Designing a nanobody against a Flavobacteriia four-helix bundle

The target is a four-helix bundle protein from Flavobacteriia, shown here as what may be one domain of it. The binder is a nanobody (VHH).

Target sequence: MAKIENFEDLEVWKSARILTKKVYLDFNVNKDYGFKDQIQRCSVSVMNNIAEGFCRNGDKEFHQYLKVAKASCGELKSMYYLAEDIQYINVDTAIERRLEANNLMNGIGKFMQYLRNSNKK

Starting nanobody: QVQLQESGGGLVQAGGSLRLSCAASGITISTNVLAWYRQTPGKQRERIAIITTDGRTYYVDSVKGRFTISRDDAKNTMYLQMNSLIPEDTAVYYCNLRELRGVITEHFWGRGTQVTVSS

Computed backbone of the complex, before any changes:
Amino acid sequence: MAKIENFEDLEVWKSARILTKKVYLDFNVNKDYGFKDQIQRCSVSVMNNIAEGFCRNGDKEFHQYLKVAKASCGELKSMYYLAEDIQYINVDTAIERRLEANNLMNGIGKFMQYLRNSNKK
Amino acid sequence: QVQLQESGGGLVQAGGSLRLSCAASGITISTNVLAWYRQTPGKQRERIAIITTDGRTYYVDSVKGRFTISRDDAKNTMYLQMNSLIPEDTAVYYCNLRELRGVITEHFWGRGTQVTVSS
């Protein structure tokens, strides 16, 4: 991996940014403000934990923040089942968002593994 | 290059059955979401069935209980079994593959196959 100087250059952060925008747009006209607030905060948690973890000194702290970001992807995936069940979103979009959240979760996991391996080699 | 080829369409009497096939080349279906759509003239293309990578299926109410989507990953082929056909099922049927790259989903489409149900 080329030396990354800014969190904006991390592929996992770029993906989190894209997904967060999709989550906001999926519910921008929804009037269930409790649900909307919860799912949107969850998506922002992915973005911000990646950025905040990057800005900390030390791989141990970065890994801790990345674990939270990864878990937030799981929470997001979970909430798209509920959104589908109560018909806040159509089935097609719900399936796509769950797959996107899952793929980002796995990408964060691979990035964490890469960081561990780079420190041991 | 990705290609999807539908087959099995045609003319059938009401109450009859058809099995549509969608053969994929240039891409493996096993890791992708697959769907069947249909379109009548002057209307938007409607998604009627989805099958996920883990085998979960979803149907619109108008076909539920009559149509079955399935996949054969070894043959790289998806199917739609259509039973108890009615004239309202007359449409062009399209297969659809959804490839996930990062958090971007790309859709691939077949050329369509005509199904005509006579009363």

The site is a helical surface. The target's Val91, Ile95 and Leu99 form a greasy strip beside the acidic Asp92, Glu96 and Glu100, with Ser15, Ile18, Lys22 and Tyr81 on neighbouring helices. Numbering is sequential along each chain, rather than following an antibody scheme. All structures and binding effects here are computational predictions, not measurements.

Mutations are always in the nanobody, and each variant is built on and compared with the incumbent, the best design so far. Both chains have an Arg98, so watch whose is meant.

1. Tyr58Gly and Ile104Arg come first. In CDR2, Tyr58 rests on the target's Val91 and Ile95 and hydrogen-bonds to the target's Arg98, while CDR3's Ile104 only grazes the target's Ile18 and Lys22. The predicted verdict is greatly reduced binding. No reliable pose emerges. Glycine gives up the whole ring, and arginine brings positive charge near a lysine, so either could be responsible.

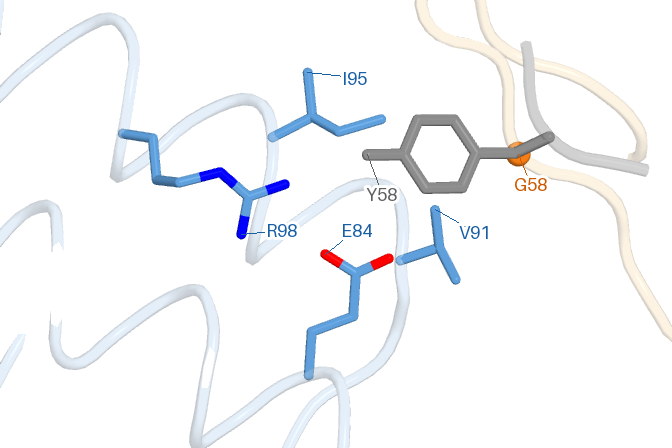
Tyr58Gly near the target's Glu84, Val91, Ile95 and Arg98, with the old side chain gray, the new one orange and target residues blue. The close-ups each come from a single predicted structure, whose polar contacts are dashed; the text follows the consensus of the predictions, so the two can differ.

2. Gly102Glu changes a CDR3 residue whose backbone hydrogen-bonds to the target's Asn103. Adding it should make binding much weaker. The model cannot place the nanobody with confidence. Glycine permits backbone angles that other residues resist, so the loop may need that freedom, or may lack room for a charged side chain.

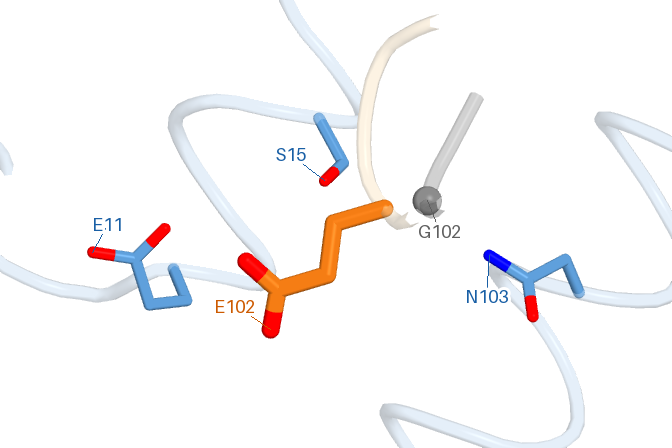
Gly102Glu with the target's Glu11, Ser15 and Asn103.

3. Thr52Phe and Arg98His come together. CDR2's Thr52 lies against the target's Ile95, and the nanobody's Arg98, in CDR3, forms salt bridges with the target's Asp92 and Glu96. With both in place, the binder is predicted to underperform the incumbent badly. Its placement is uncertain. Histidine, shorter and mostly neutral, probably cannot keep those bridges, and phenylalanine may crowd Ile95.

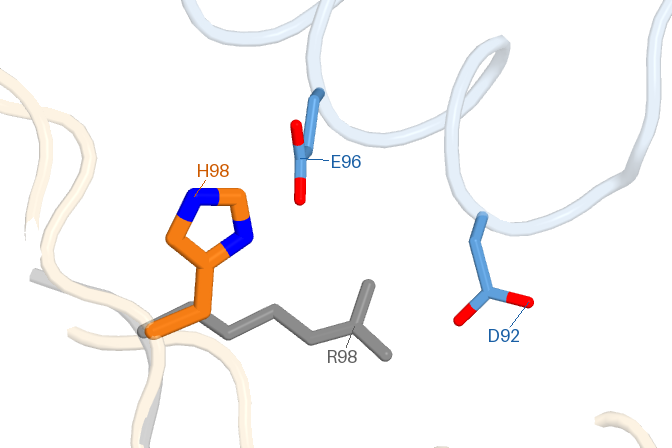
Arg98His, laid onto the earlier design's pose, with the target's Asp92 and Glu96.

4. Tyr58Ile removes the ring from the target's Val91 and Ile95, and Val103Thr alters a CDR3 residue nestled against the target's Ser15, Ile18 and Glu100, its backbone hydrogen-bonded to Lys22. This variant may well bind far less tightly than the incumbent. There is no trustworthy pose to inspect. Threonine keeps valine's shape but puts a hydroxyl in a partly greasy spot, while isoleucine loses tyrosine's flat face and polar tip.

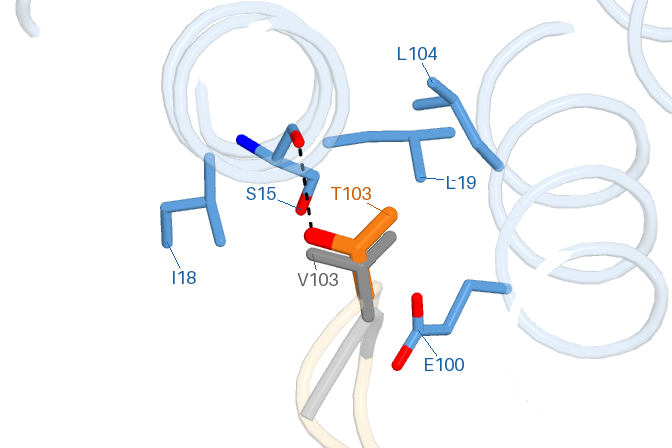
Val103Thr among the target's Ser15, Ile18, Leu19, Glu100 and Leu104.

5. Let's talk about Tyr58Phe, which keeps the ring that meets the target's Val91 and Ile95 but deletes the hydroxyl near the target's Arg98. It is predicted to hurt binding severely. No dependable complex forms in the model. Since only an oxygen is gone, I would infer that this position prefers a ring with some polarity.

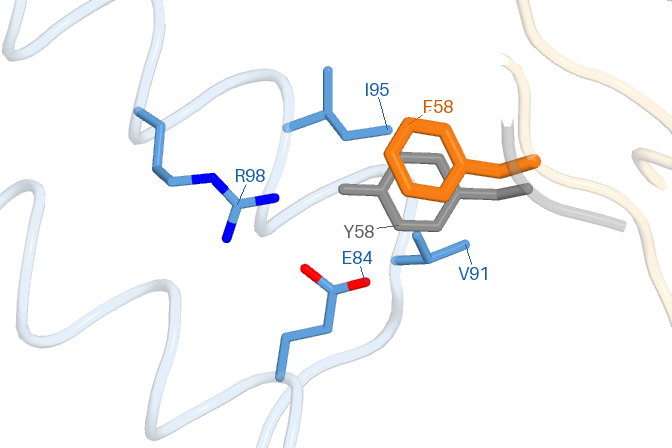
Tyr58Phe with the target's Glu84, Val91, Ile95 and Arg98.

6. Arg98Tyr replaces the nanobody's bridge to the target's Asp92 and Glu96, and Thr105Ile replaces a CDR3 threonine that leans on Glu96 and hydrogen-bonds to Glu100. The computed verdict is sharply reduced binding. The pose is unresolved. Losing a positive charge beside acidic residues is the obvious suspect, although the pairing prevents a judgment on either mutation.

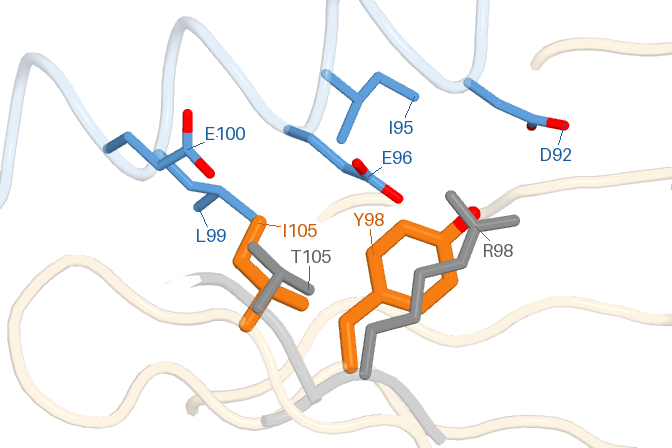
Arg98Tyr and Thr105Ile with the target's Asp92, Glu96, Leu99 and Glu100.

7. Gly102Tyr and Val103Pro change adjacent residues whose backbones hydrogen-bond to the target's Asn103 and Lys22, respectively. Adding them should weaken binding considerably. The model settles on no clear arrangement. Proline restricts the backbone and tyrosine adds bulk where there was none, so CDR3 may no longer adopt a shape that fits.

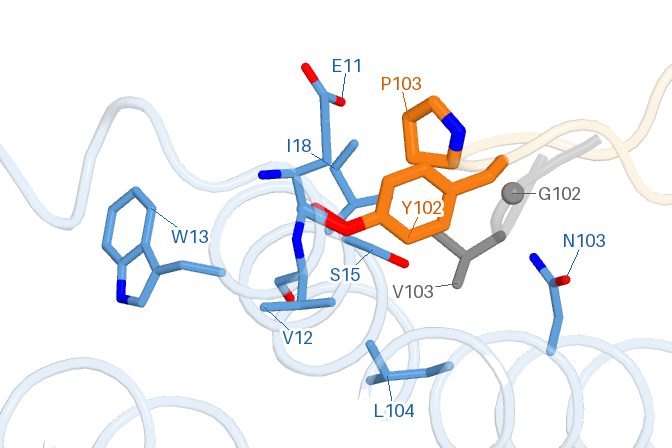
Gly102Tyr and Val103Pro near the target's Glu11, Ser15, Ile18 and Asn103.

8. Gly102His revisits the backbone contact with the target's Asn103, while Ile104Leu changes a residue that just brushes the target's Ile18 and Lys22. With these in place, the binder is expected to fall far short of the incumbent. No convincing pose results. The leucine swap is mild, so suspicion falls on losing glycine again, though this variant does not isolate it.

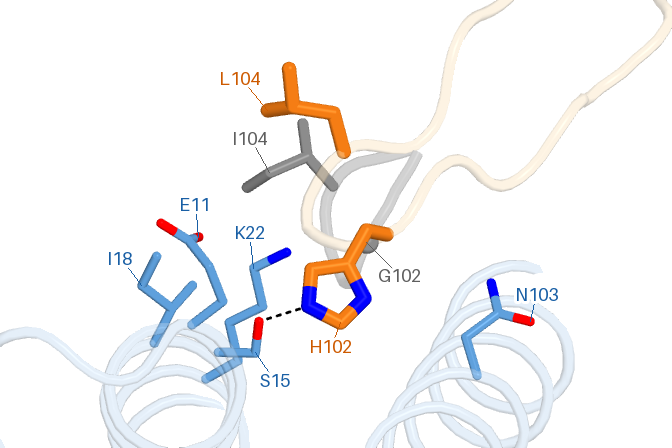
Gly102His and Ile104Leu near the target's Ser15, Ile18, Lys22 and Asn103.

9. Asp54Glu lengthens a CDR2 side chain that has no stable contact with the target. Taken alone, it may well bind more tightly than the incumbent in the prediction, and it is carried forward. Glu54 keeps the negative charge and just reaches the target's Leu99. So faint a contact does not really explain the gain.

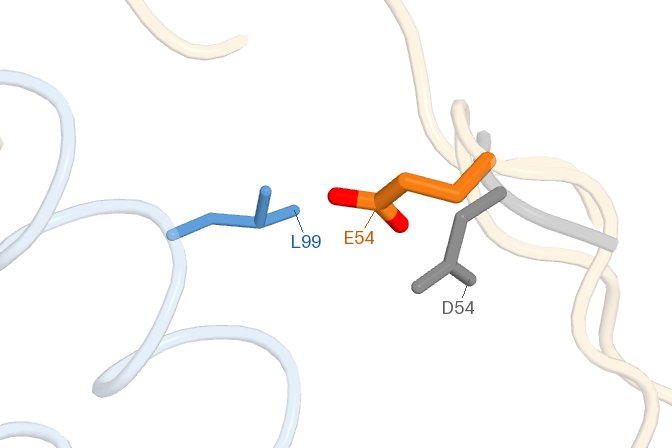
Asp54Glu beside the target's Leu99.

10. Now consider Ile50Val with Ile104Met. CDR2's Ile50 presses on the target's Ile95, and in the new incumbent Ile104 sits against the target's Ile18. The pair is predicted to hurt binding heavily. The nanobody has no well-defined position. Valine may leave a gap over Ile95, or flexible methionine may support CDR3 less well than branched isoleucine.

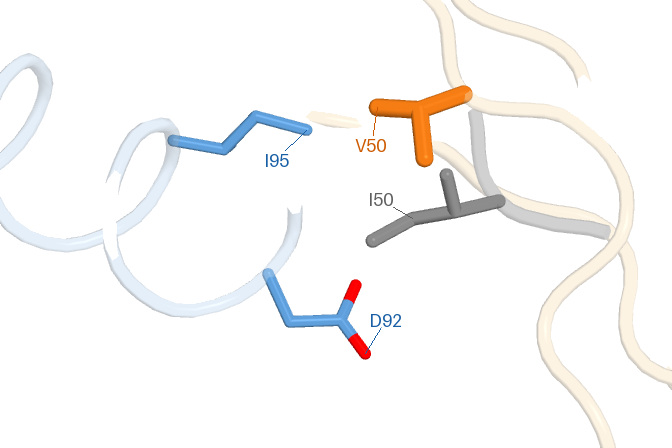
Ile50Val with the target's Asp92 and Ile95.

11. Ile50Gly strips away that same side chain from the target's Ile95, while Leu100Phe enlarges a CDR3 residue lying on the target's Leu99, Glu100 and Asn103. The predicted verdict is much poorer binding. Again the pose is unreliable. A cavity at one position and crowding at the other are both plausible causes.

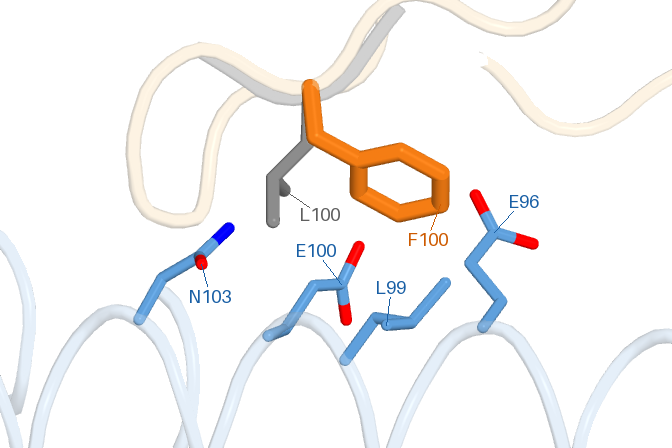
Leu100Phe with the target's Glu96, Leu99, Glu100 and Asn103.

12. Val103Asn alters a residue that now touches the target's Ser15, Ile18, Leu19 and Glu100, with its backbone bonded to Lys22. The mutation should make binding far weaker. Asn103 of the nanobody hydrogen-bonds to Ser15's side chain and backbone and keeps Ile18 and Lys22, but loses its packing on Leu19 and Glu100. Elsewhere, the nanobody's Arg98 loses its bridge to Glu96, Gly102 its hydrogen bond, and Ile104 its hold on Ile18. The new polar bonds apparently cannot repay the lost nonpolar fit and a disturbed loop.

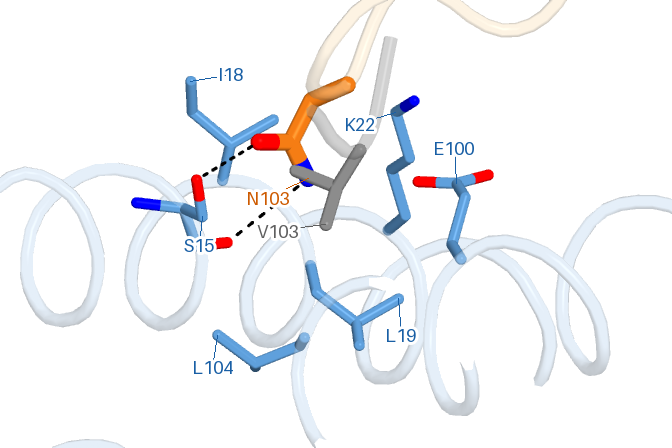
Val103Asn among the target's Ser15, Ile18, Leu19, Lys22 and Glu100.

13. Tyr58His is paired with Thr105Ile. In this incumbent, Tyr58 covers the target's Val91 and Ile95 without the earlier hydrogen bond, and Thr105 still touches Glu96 and hydrogen-bonds to Glu100. With both mutations, the binder is predicted to outperform the incumbent, and replaces it. His58 keeps only Val91, Ile105 lies along Glu96 and Glu100, and the nanobody's Arg56 gains a salt bridge to the target's Glu84. Gly102's hydrogen bond, Val103's contact with Glu100 and Ile104's with Ile18 all drop out. Histidine is still a polar ring, and isoleucine can cover the glutamates' carbon stems, but the credit cannot be divided. The result does point to Arg98Tyr as the likelier problem in variant 6.

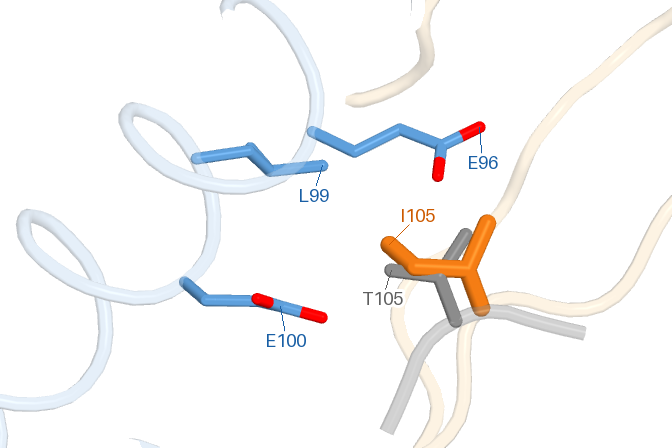
Thr105Ile with the target's Glu96, Leu99 and Glu100.

14. Leu100Val shortens the side chain on the target's Leu99, Glu100 and Asn103, and Arg101Ser replaces a CDR3 neighbour with no lasting target contact. This variant may well bind more tightly, by prediction, and becomes the incumbent. Val100 keeps leucine's partners, and Ser101 skims the target's Asn103. Gly102 regains its hydrogen bond, Val103 settles onto Leu19, and the nanobody's Arg98 packs against Glu96. Together, the smaller side chains may let CDR3 seat more snugly.

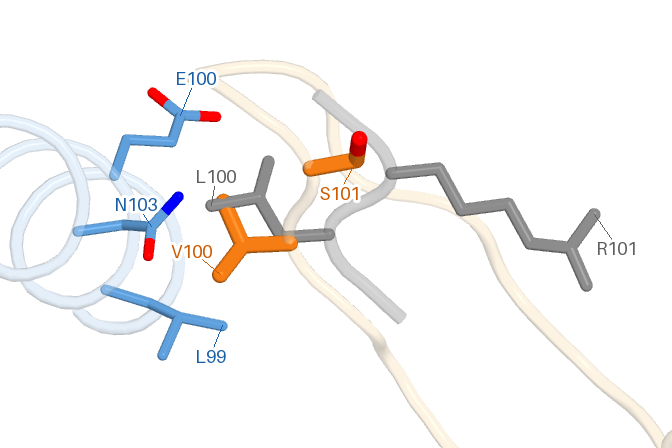
Leu100Val and Arg101Ser with the target's Leu99, Glu100 and Asn103.

15. Let's look at Gly102Thr with Ile105Leu. Gly102 has its backbone bond to the target's Asn103, and Ile105 now spans the target's Glu96, Leu99 and Glu100. The pair is predicted to hurt binding substantially. Leu105 keeps those partners, but Thr102 loses the bond and only skirts the target's Glu11 and Ser15. The nanobody's Val103 loses Leu19 and Lys22 and its Arg56 leaves Tyr81, although its Val33 gains Leu99. Variant 13 managed without the Asn103 bond, so a reshaped loop is the more likely explanation.

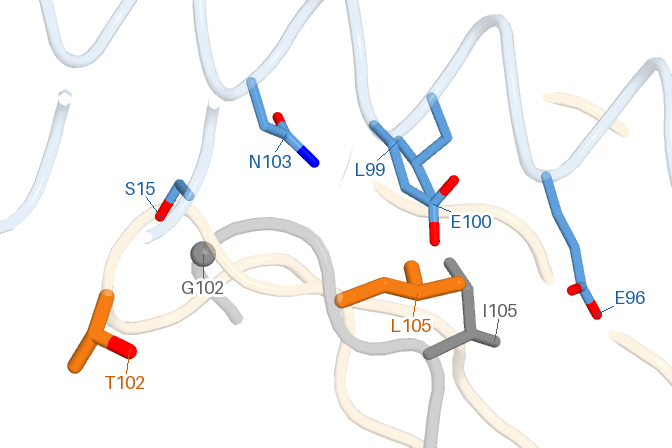
Gly102Thr and Ile105Leu with the target's Ser15, Glu96, Leu99, Glu100 and Asn103.

16. Thr52Leu and Val103Ile enlarge the residue on the target's Ile95 and the one tucked among its Ser15, Ile18, Leu19 and Glu100. The computed verdict is strongly reduced binding. No credible pose remains. Both additions are hydrophobic, so at least one site may simply have no room to spare.

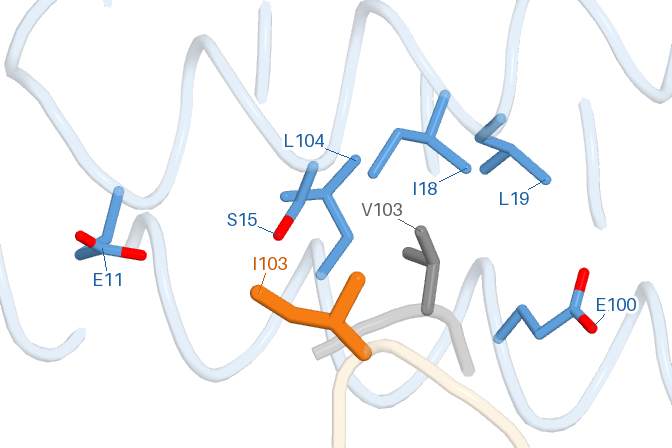
Val103Ile, laid onto the earlier design's pose, near the target's Ser15, Ile18, Leu19 and Glu100.

17. Arg56Trp replaces a CDR2 arginine that lies on the target's Tyr81, near the like charge of the target's Arg98, and His58Tyr restores tyrosine where histidine touches Val91. Adding them should make binding much weaker. Trp56 hardly reaches Tyr81. Tyr58 hydrogen-bonds to Glu84 and packs against it, Val91 and Ile95, while the nanobody's Glu54 gains a salt bridge to the target's Lys77. These gains leave the outcome poorly explained, though losing arginine's fit on Tyr81 may outweigh them and the relief of charge repulsion.

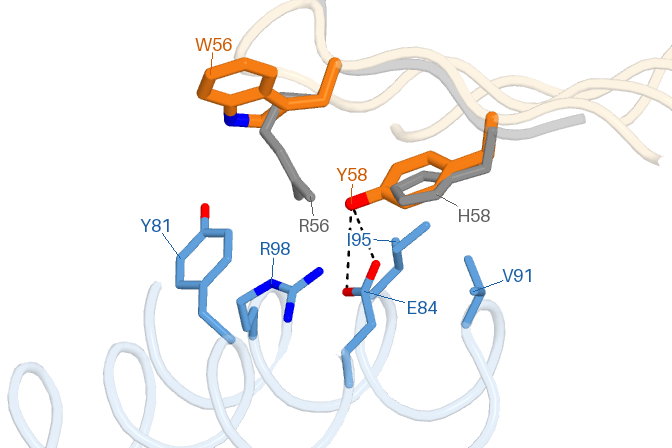
Arg56Trp and His58Tyr with the target's Tyr81, Glu84, Val91, Ile95 and Arg98.

18. Val33Ser changes a CDR1 residue now resting on the target's Ile95, and Arg98Pro removes the nanobody's packing and salt bridges with Asp92 and Glu96. With these in place, the binder is predicted to trail the incumbent by a wide margin. The model finds no secure placement. Serine gives up nonpolar cover, while proline loses the charge and may distort the base of CDR3.

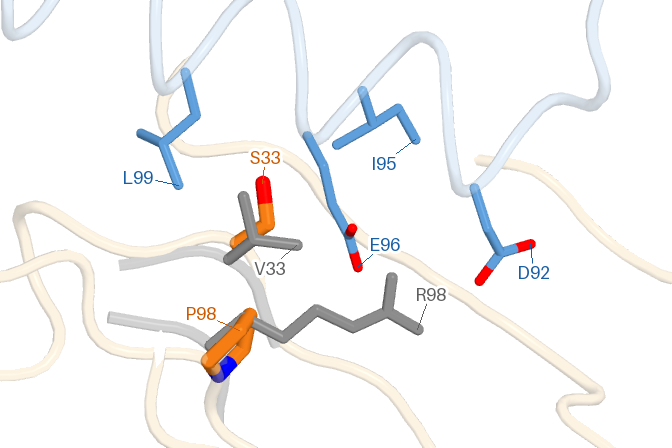
Val33Ser and Arg98Pro, laid onto the earlier design's pose, with the target's Asp92, Ile95, Glu96 and Leu99.

The best design overall is variant 14, carrying Asp54Glu, Tyr58His, Leu100Val, Arg101Ser and Thr105Ile. It is predicted to bind far better than the starting nanobody, with a confidently modelled interface.

Final nanobody: QVQLQESGGGLVQAGGSLRLSCAASGITISTNVLAWYRQTPGKQRERIAIITTEGRTHYVDSVKGRFTISRDDAKNTMYLQMNSLIPEDTAVYYCNLREVSGVIIEHFWGRGTQVTVSS

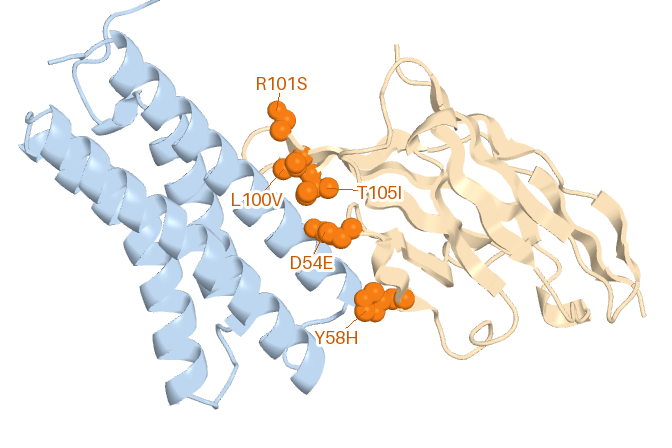
The whole final complex, with the target pale blue, the nanobody pale orange and the side chains that differ from the start as orange spheres.

So what does this target want? The predictions favor compact, close-fitting side chains over its greasy strip: the nanobody's Val33, Ile50 and Thr52 on the target's Ile95, and Val100 and Ile105 around the target's Leu99 and Glu100. They also favor positive charge facing the target's Asp92 and Glu96. The nanobody's Arg98 bridges both, helped by framework Arg47 at Asp92 and a hydrogen bond from His107 to Glu96. In CDR2, the preferred set is Glu54, Arg56 against the target's Tyr81, and a polar ring at 58 against Val91.

At the tip of CDR3, the predictions favor a small Ser101 alongside Val100, glycine at 102, and valine at 103, fitted against the target's Ser15, Ile18 and Leu19. The clearest things to avoid, each tested alone, are glutamate at 102, asparagine at 103 and phenylalanine at 58. Paired mutations also argue, less directly, against any other side chain at 102, removing the nanobody's Arg98, shrinking Ile50 or enlarging Thr52. Extra hydrogen bonds do not appear to make up for a poorer fit.